Researcher: The target is the CheW-like domain-containing protein from Bacteria, possibly one domain of it.

Target sequence: MAVHEPEARQSYLVFACGSSWYAVPADSAAEVVTFPELTRVPGAPAHLLGVFAHRGEVIPVVDMGLLVGGASQSSRRAVLVRLPRGTLALTATTVAGVSPVTGALEPLGSAGVQVHLRGPAKSGPRDVAVIDPEGLFDHLSQGA

Starting binder sequence: SSSAERLRRMFPGPDDVPDEEVDAFFDRLVDLADEDPEILRRMAAALYPEFAAELAEELRGARDEEEAKEAVKRVLKSARRRLKARQAQ

The predicted pose of the binder on its target:
Amino acid sequence: MAVHEPEARQSYLVFACGSSWYAVPADSAAEVVTFPELTRVPGAPAHLLGVFAHRGEVIPVVDMGLLVGGASQSSRRAVLVRLPRGTLALTATTVAGVSPVTGALEPLGSAGVQVHLRGPAKSGPRDVAVIDPEGLFDHLSQGA
Amino acid sequence: SSSAERLRRMFPGPDDVPDEEVDAFFDRLVDLADEDPEILRRMAAALYPEFAAELAEELRGARDEEEAKEAVKRVLKSARRRLKARQAQ
């Protein structure tokens, strides 16, 4: 019995930041934007690059490279992830599109942001970390 | 719960922040005010609610766009000064 498409909410938008690939649930991925000049907020952690206004909403931009303890990747593109609690912009150097993701959805680590990244998982030939958007939002809201 | 409230939790406030970062932030807000004072109001509400309340009050009193821009700049100048005075402690 093959996995069937009544699980469309299990489809993912797949994107990269640098050499790392991520997936967010497609029903949470509102759009891909090129963000304008950001307003840097004083005292923000390094991975929160700033905010911008979009369609009447103030949206924080999260540098995915810095968030996971890597290097910042210069990019003006982001995947907008819309949640009931608000919208996040996650930086993307490449957007591959919407596809199924297979594999385990277990936390990739026991602490910090890694608790909210799931795997091991694949989108086609790519290893991806599946983002738990609600958990990521919680992590960011705790000042980490 | 509103997105503004949750955004505020991501940015816990400008304690022990260099004056230059505060100045750059307020300079950016002034630039945004020249384009659309309502976007500025939303950012203030999201990030600094006491300044947002003052800004909303001044904007309600403005009769046209020119008065609104003047009111915004006056509030921002006062807010910048008050915030820097707080951080000096």

Every structure here, and the direction of every binding change, comes from computation; no measurement has confirmed any of it.

Researcher: The first design has one substitution, Val22Ile in the binder's helix 2. Does it hold on to the target more tightly?

Modeller: Seemingly yes; predicted binding improves, and this becomes the working design. Val22 only grazes the target's Pro42, and Ile22 does the same. The larger aliphatic side chain may fill a little more space there, but the contacts hardly explain the gain.

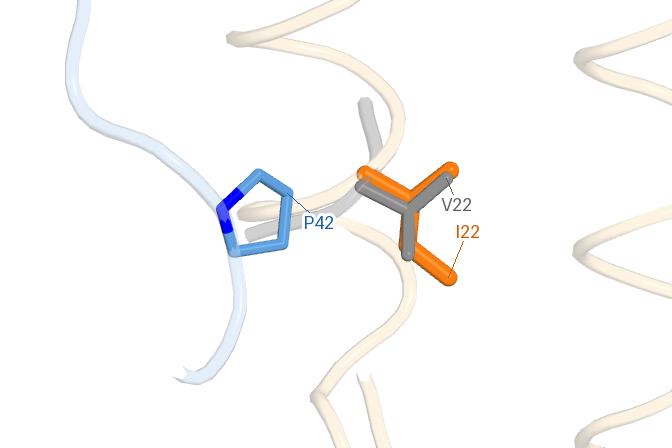
Close-up of Val22Ile beside the target's Pro42, with the old side chain gray, the new one orange and the target blue. The close-ups each come from a single predicted structure, whose polar contacts are dashed; only those that persist from model to model count as bonds in the text.

Researcher: Next, Ile39Leu and Met43Phe in helix 3, with Gly61Glu in helix 4. Affinity-enhancing, affinity-reducing or affinity-neutral?

Modeller: Affinity-reducing by prediction, and by a wide margin, so the working design stays. Before the change, Ile39 packs against the target's Ala53, and Met43 against Val51, Phe52 and Val58; Gly61 has no steady contact. The variant can't be placed reliably, so its new contacts can't be read, and the three substitutions can't be told apart.

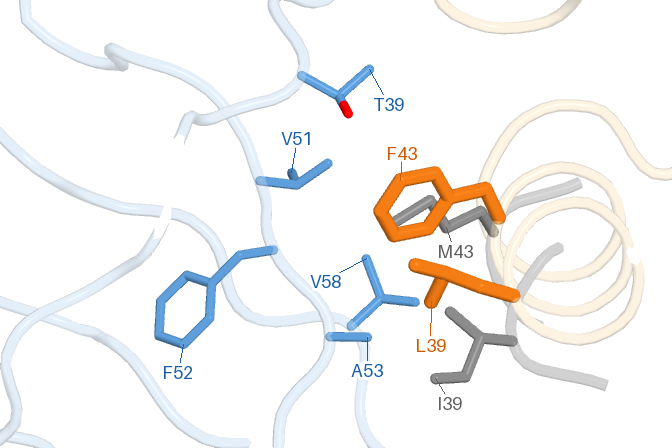
Close-up of Met43Phe and Ile39Leu near the target's Thr39, Val51, Phe52, Ala53 and Val58.

Researcher: Now Arg6Tyr in helix 1 and Phe25Met in helix 2. Does the pair strengthen how the binder holds the target?

Modeller: Yes, predicted binding gets stronger, and both are carried forward. Arg6 lies against the target's Arg85 and Phe137, with its positive charge close to that of Arg85. Tyr6 keeps both contacts without the like charge, a plausible benefit, though the bond from residue 6's backbone to Ser141 goes. Met25 still touches Pro42 but loses Thr39. The gain can't be assigned to either substitution.

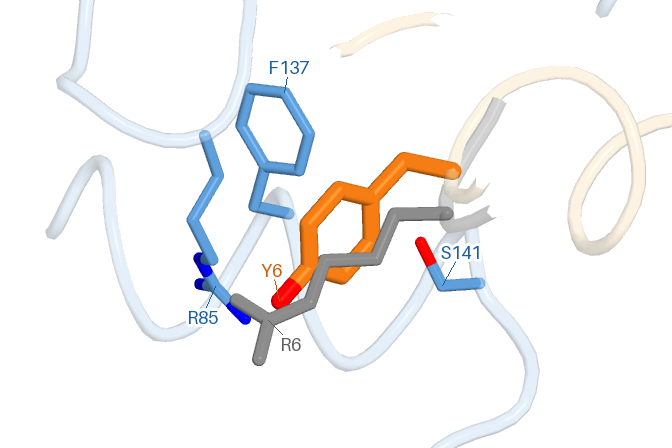
Close-up of Arg6Tyr near the target's Arg85, Phe137 and Ser141.

Researcher: I only have budget for variants that improve binding. Do Ala46Ile and Leu47Val, both in helix 3, qualify together?

Modeller: They don't; predicted binding drops sharply, and the working design stands. Ala46 sits against the target's Val58, while Leu47 lightly touches Val41 and Val51. One substitution adds bulk and the other trims it, which may upset a close fit, but the variant has no dependable pose to show how.

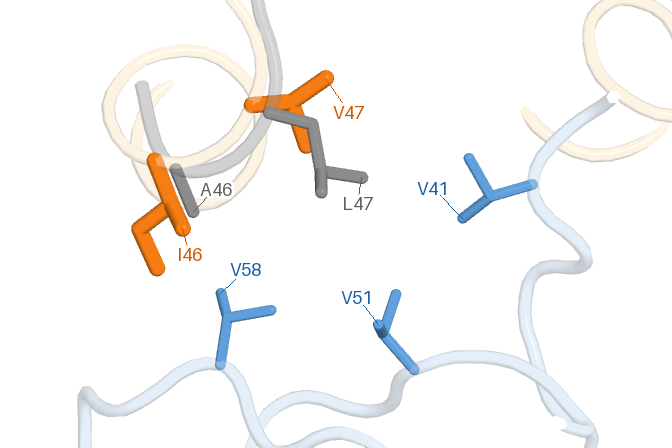
Close-up of Ala46Ile and Leu47Val, laid onto the earlier design's pose, near the target's Val41, Val51 and Val58.

Researcher: Tyr6Glu in helix 1 comes with Pro14Trp in a loop. Does this variant grip more tightly?

Modeller: Seemingly not; the predicted grip loosens badly, and neither is kept. Tyr6 packs on the target's Arg85 and Phe137, and Pro14 on Pro42. Glutamate could suit Arg85's charge, but it has no aromatic ring to lay against Phe137, a possible cost. With no trustworthy pose, the tryptophan's part stays unknown.

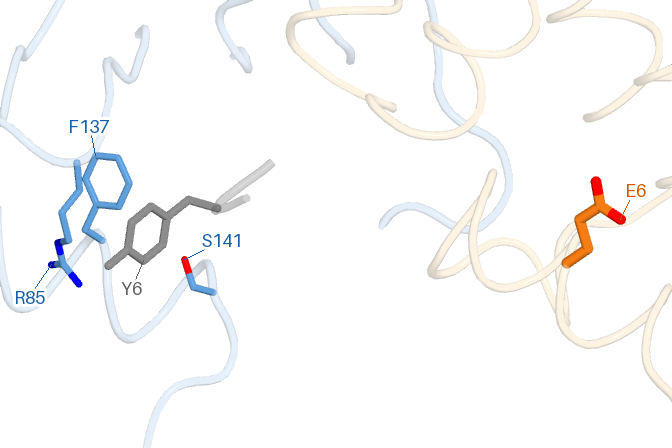
Close-up of Tyr6Glu, laid onto the earlier design's pose, near the target's Arg85, Phe137 and Ser141.

Researcher: Categorise this trio: Met25Phe in helix 2, with Met43Phe and Ala44Leu in helix 3.

Modeller: Affinity-enhancing, with a large predicted gain; all three enter the working design. Phe25 regains the target's Thr39 and keeps Pro42. Phe43 covers the same residues as Met43: Thr39, Val51, Phe52, Ala53 and Val58. An aromatic ring may suit that greasy patch better. Position 44 has no steady target contact either way. Met43Phe also appeared in a failed design, so its companions matter, and the credit here is shared.

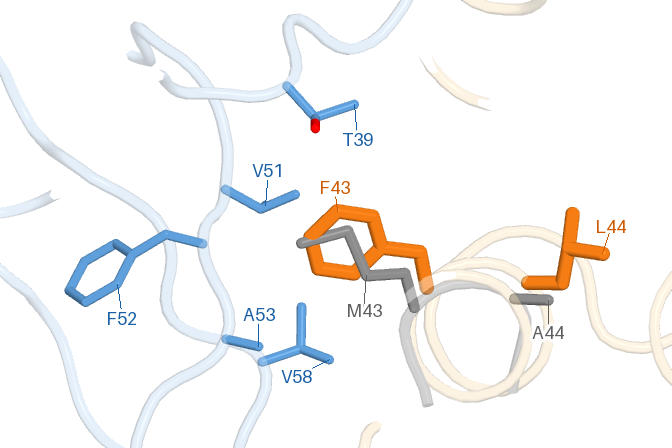
Close-up of Met43Phe and Ala44Leu near the target's Thr39, Val51, Phe52, Ala53 and Val58.

Researcher: Does Tyr6Phe, combined with Leu44Ala, strengthen binding?

Modeller: No, predicted binding gets much weaker, and the working design is unchanged. Tyr6 now packs on the target's Pro60, Arg85, Gly86 and Phe137, and its side chain hydrogen-bonds to the backbone of Thr87. Phe6 keeps the packing and adds Leu88, but has no hydroxyl for that bond. This may contribute to the loss; undoing Ala44Leu may too, although residue 44 shows no steady contact.

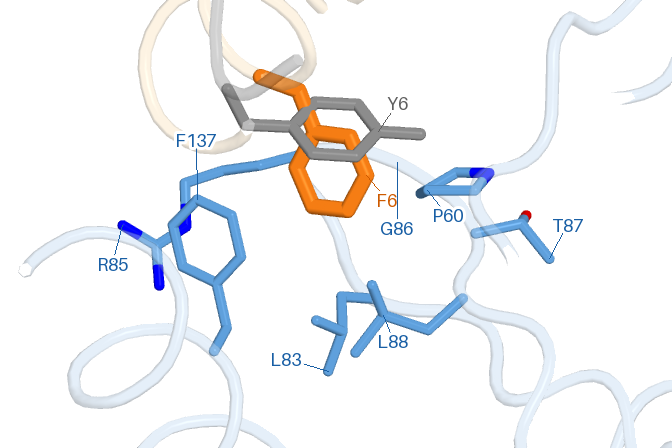
Close-up of Tyr6Phe near the target's Pro60, Leu83, Arg85, Gly86, Thr87, Leu88 and Phe137.

Researcher: Leu7Ile in helix 1, Phe43Met in helix 3 and Tyr48Ile in a loop: does this set qualify for my budget?

Modeller: It doesn't; predicted binding goes down, and none is adopted. Ile7 holds the target's Val58 and Pro60 and adds Val51. Met43 gives up Thr39 and Ala53, and Ile48 loses Tyr48's light touch on Val41 and Pro42. The binder also shifts: Ser2 and Ser3 gain hydrogen bonds around Arg85 and Thr87, while Tyr6 loses its own to Thr87. Those gains apparently don't compensate.

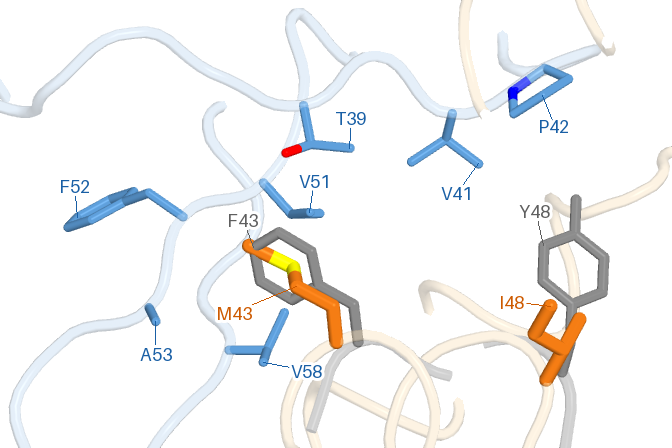
Close-up of Phe43Met and Tyr48Ile near the target's Thr39, Val41, Pro42, Val51, Phe52, Ala53 and Val58.

Researcher: Arg9Asn in helix 1, Leu29Arg in helix 2 and Arg42Ile in helix 3. Is the hold tighter?

Modeller: Seemingly not; the predicted grip is far looser, and the working design remains. Asn9 still packs on the target's Ser141. Arg29 gains a hydrogen bond to Thr39, but Arg28 loses its own there. Ile42 turns to Val58 and abandons Arg42's hydrogen bond to the backbone of Gly56. Losing that polar contact is a likely cost, though not an isolated one.

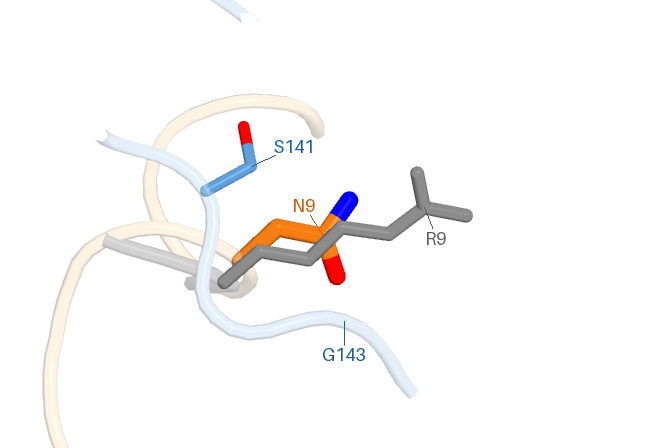
Close-up of Arg9Asn near the target's Ser141 and Gly143.

Researcher: How would you categorise Arg9Met in helix 1 with Phe25Tyr in helix 2?

Modeller: Affinity-reducing, with a large predicted loss, so neither goes forward. Met9 stays on the target's Ser141. Tyr25 swaps Thr39 for Arg40 and Val41 while keeping Pro42. Nearby, Glu21 loses its hydrogen bond to the backbone of Gly43, and Arg28 its bond to Thr39. The added hydroxyl may disturb this edge, but Arg9Met could share the blame.

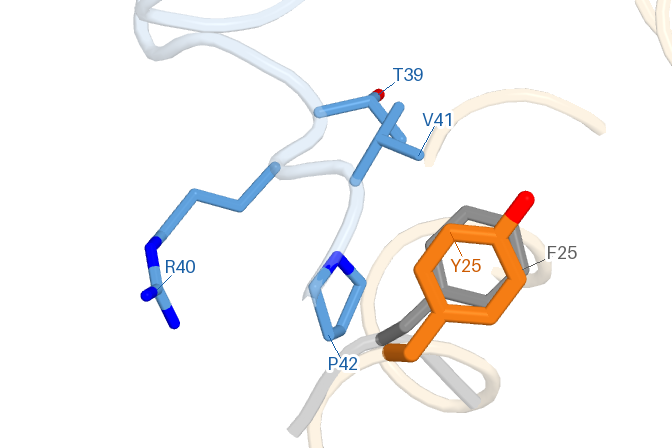
Close-up of Phe25Tyr near the target's Thr39, Arg40, Val41 and Pro42.

Researcher: Tyr6Phe returns, now with Ala46Gly in helix 3. Does that strengthen the hold?

Modeller: No, predicted binding falls steeply, and the working design holds its place. Phe6 again packs widely, reaching the target's Leu83 and Leu88, but again lacks the hydrogen bond to Thr87. Gly46, with no side chain, loses Ala46's contact with Val58. Either loss may matter; glycine can also loosen a helix.

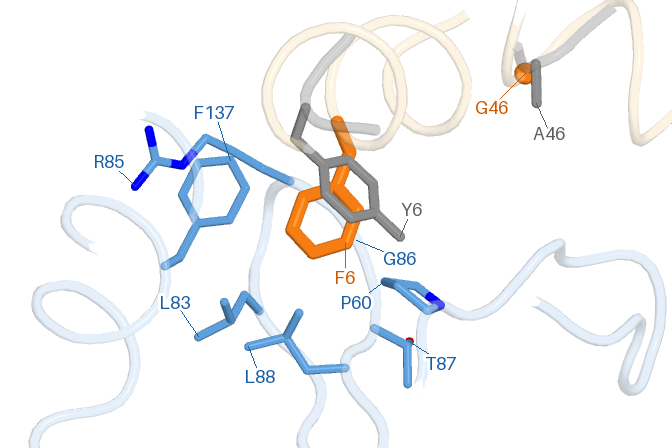
Close-up of Tyr6Phe, from the design that also carries Ala46Gly, near the target's Pro60, Leu83, Arg85, Gly86, Thr87, Leu88 and Phe137.

Researcher: Do Arg9Lys in helix 1 and Leu29Asn in helix 2 earn a place in the budget?

Modeller: They don't; predicted binding declines, and the working design is kept. Lys9 preserves the positive charge and the packing on the target's Ser141. Asn29 only brushes Thr39, while neighbouring Arg28 trades its hydrogen bond to Thr39 for one to the backbone of Glu37. These small changes don't clearly explain the decline.

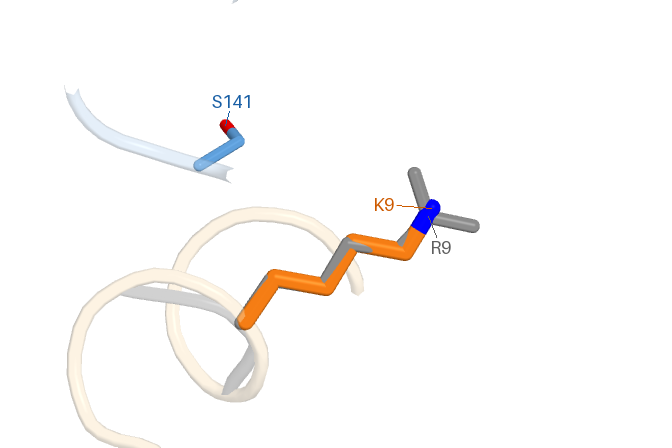
Close-up of Arg9Lys beside the target's Ser141.

Researcher: Met10Leu in helix 1 and Phe11Leu in the loop after it. Does the binder hold more tightly?

Modeller: Seemingly not; the predicted grip weakens, and both are dropped. Met10 packs on the target's Pro60, Leu88, Phe137 and Leu140, but Leu10 keeps only Leu140. Phe11 reaches Val41, Ala44, Leu48, Val51 and Pro60, but Leu11 keeps only Val41. Both remain hydrophobic, so lost reach is the likelier problem.

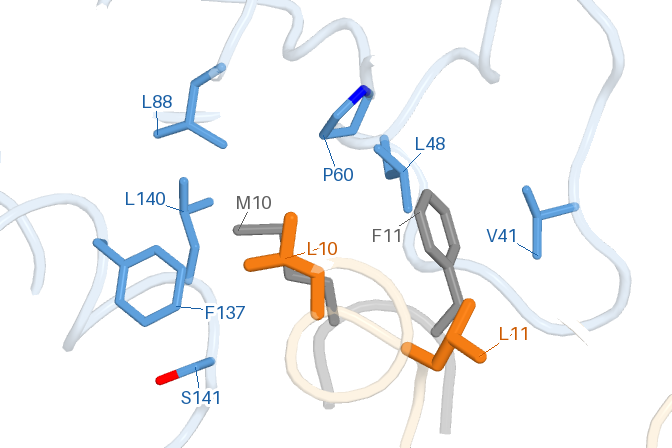
Close-up of Met10Leu and Phe11Leu near the target's Val41, Leu48, Pro60, Leu88, Phe137, Leu140 and Ser141.

Researcher: Tyr48Ile by itself, in the loop: enhancing, reducing or neutral?

Modeller: Affinity-reducing, and heavily so in the prediction; Tyr48 stays. With nothing else changed, the loss belongs to this substitution. Tyr48 only skims the target's Val41 and Pro42, and Ile48 has no steady contact. Met10 also loses Leu88 and Phe137. So light a direct contact doesn't account for the size of the drop.

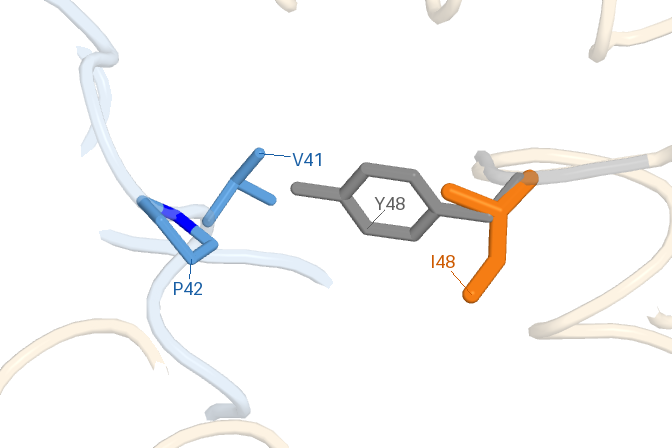
Close-up of Tyr48Ile near the target's Val41 and Pro42.

Researcher: Does pairing Arg28Leu in helix 2 with Phe43Ile in helix 3 strengthen binding?

Modeller: No, predicted binding becomes much weaker, and the working design is untouched. Arg28 packs on the target's Thr39 and hydrogen-bonds to it; Leu28 can't make that bond and barely reaches it. Ile43 keeps Val58 but loses Thr39, Val51, Phe52 and Ala53. Both changes plausibly hurt, in unknown shares.

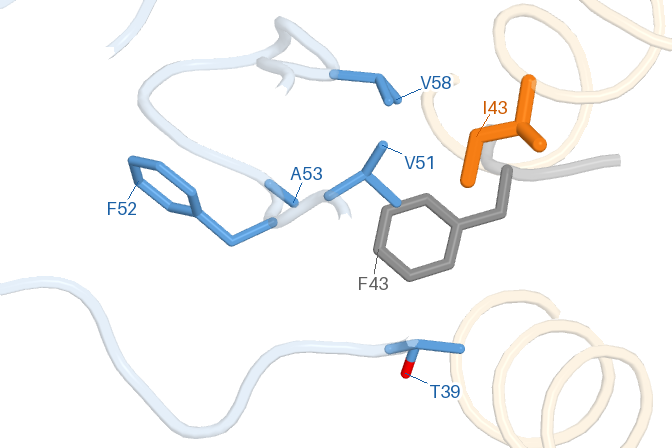
Close-up of Phe43Ile near the target's Thr39, Val51, Phe52, Ala53 and Val58.

Researcher: Tyr6Phe and Leu7Ser in helix 1, with Phe43Tyr in helix 3. Does this one qualify?

Modeller: It doesn't; predicted binding goes down, and nothing is carried over. Tyr43 keeps all of Phe43's packing and adds a hydrogen bond to the backbone of the target's Ala53. Against that, Ser7 loses Val58 and Pro60, and Phe6 loses the bond to Thr87. A small polar serine seems a poor replacement for leucine there, but the design doesn't isolate it.

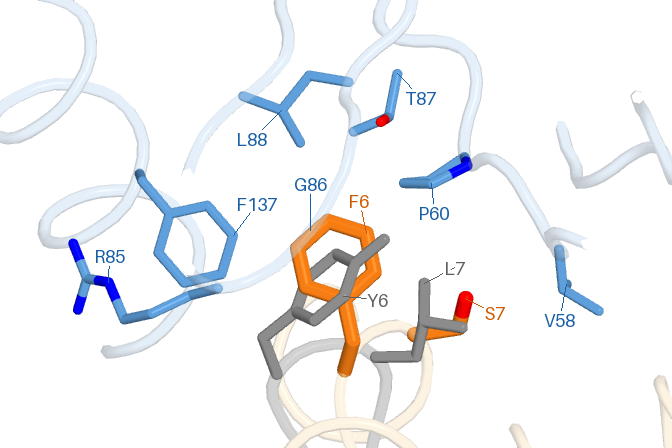
Close-up of Tyr6Phe and Leu7Ser near the target's Val58, Pro60, Arg85, Gly86, Thr87, Leu88 and Phe137.

Researcher: Arg9Phe in helix 1, Arg28Met in helix 2 and Leu47Ser in helix 3. Is the grip firmer?

Modeller: Seemingly not; it is predicted to be far weaker, and the working design stays. Phe9 moves from the target's Ser141 to Gly143, Met28 packs on Thr39 without the hydrogen bond, and Ser47 loses Leu47's light contacts with Val41 and Val51. The binder shifts, costing Tyr6 its hold on Arg85, Gly86 and Thr87. A new salt bridge from Glu21 to Arg40 doesn't appear to make up for this.

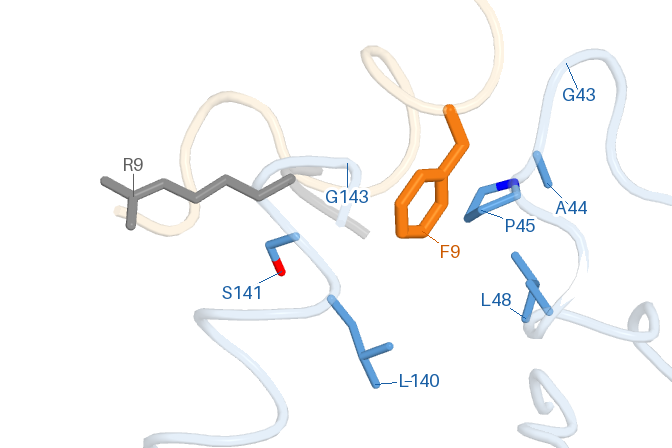
Close-up of Arg9Phe, with the old binder laid onto the new pose, near the target's Gly43, Ala44, Pro45, Leu48, Leu140, Ser141 and Gly143.

Researcher: Arg60Ala in helix 4, on its own. Which category?

Modeller: Affinity-neutral; predicted binding stays about level, so the working design isn't replaced. Neither Arg60 nor Ala60 has a steady target contact, which fits the small effect.

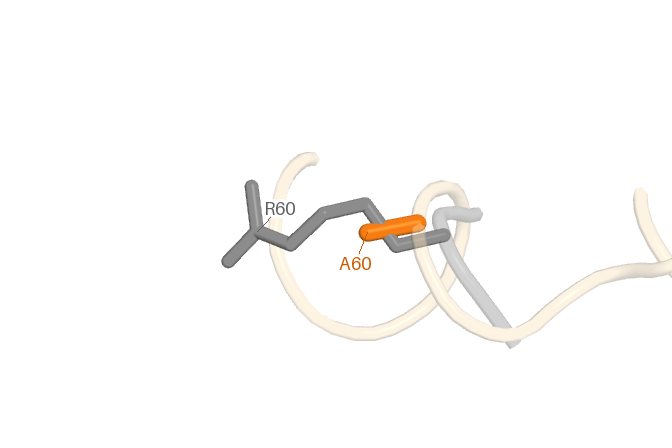
Close-up of Arg60Ala, where no target residue is close enough to be drawn.

Researcher: That was the last design. Which one leads?

Modeller: The design that brought in Phe25, Phe43 and Leu44 together. It is predicted to bind far better than the start, from which it differs by Arg6Tyr, Val22Ile, Met43Phe and Ala44Leu; position 25 is back to phenylalanine.

Final binder sequence: SSSAEYLRRMFPGPDDVPDEEIDAFFDRLVDLADEDPEILRRFLAALYPEFAAELAEELRGARDEEEAKEAVKRVLKSARRRLKARQAQ

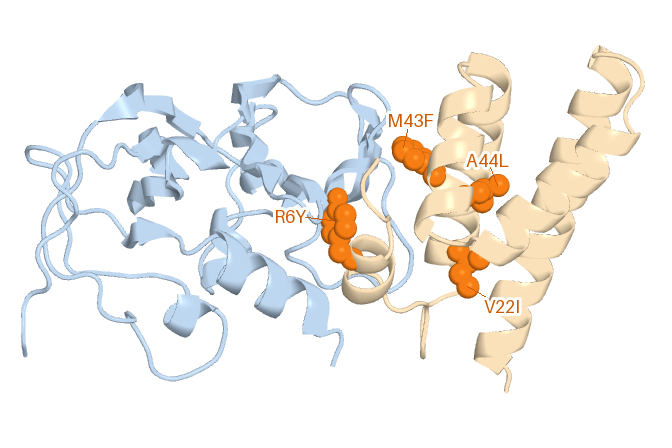
The whole final complex, with the target pale blue, the binder pale orange and the side chains that differ from the start as orange spheres.

Researcher: So what does this target want from a binder?

Modeller: The predictions favor a hydrophobic core with polar contacts around it. Phe43 covers the target's Val51, Phe52, Ala53 and Val58; methionine, isoleucine and tyrosine there all appear in weaker designs, though never alone. Leu7, Met10 and Phe11 extend the greasy surface across Pro60 and its neighbours, and shorter or polar replacements go with losses. Ala46 looks best left small but not reduced to glycine.

At position 6, tyrosine is favored: it combines packing with a hydrogen bond to Thr87. Phenylalanine keeps the first without the second, and every design carrying it is weaker, always with other changes. Arg28 and Arg42 supply hydrogen bonds to Thr39 and Gly56, so greasy replacements are a risk. Arg9 is also best kept, though its contacts don't show why.

Researcher: And where is the evidence firmest?

Modeller: Where a substitution stands alone: Val22Ile helps, Tyr48Ile hurts badly and Arg60Ala hardly matters. Position 25 is less settled, since both phenylalanine and methionine occur in improved designs, while tyrosine appears only in a much weaker one. The predictions favor keeping the aromatic and arginine anchors, avoiding cuts to the hydrophobic core, and testing paired changes singly before blaming either.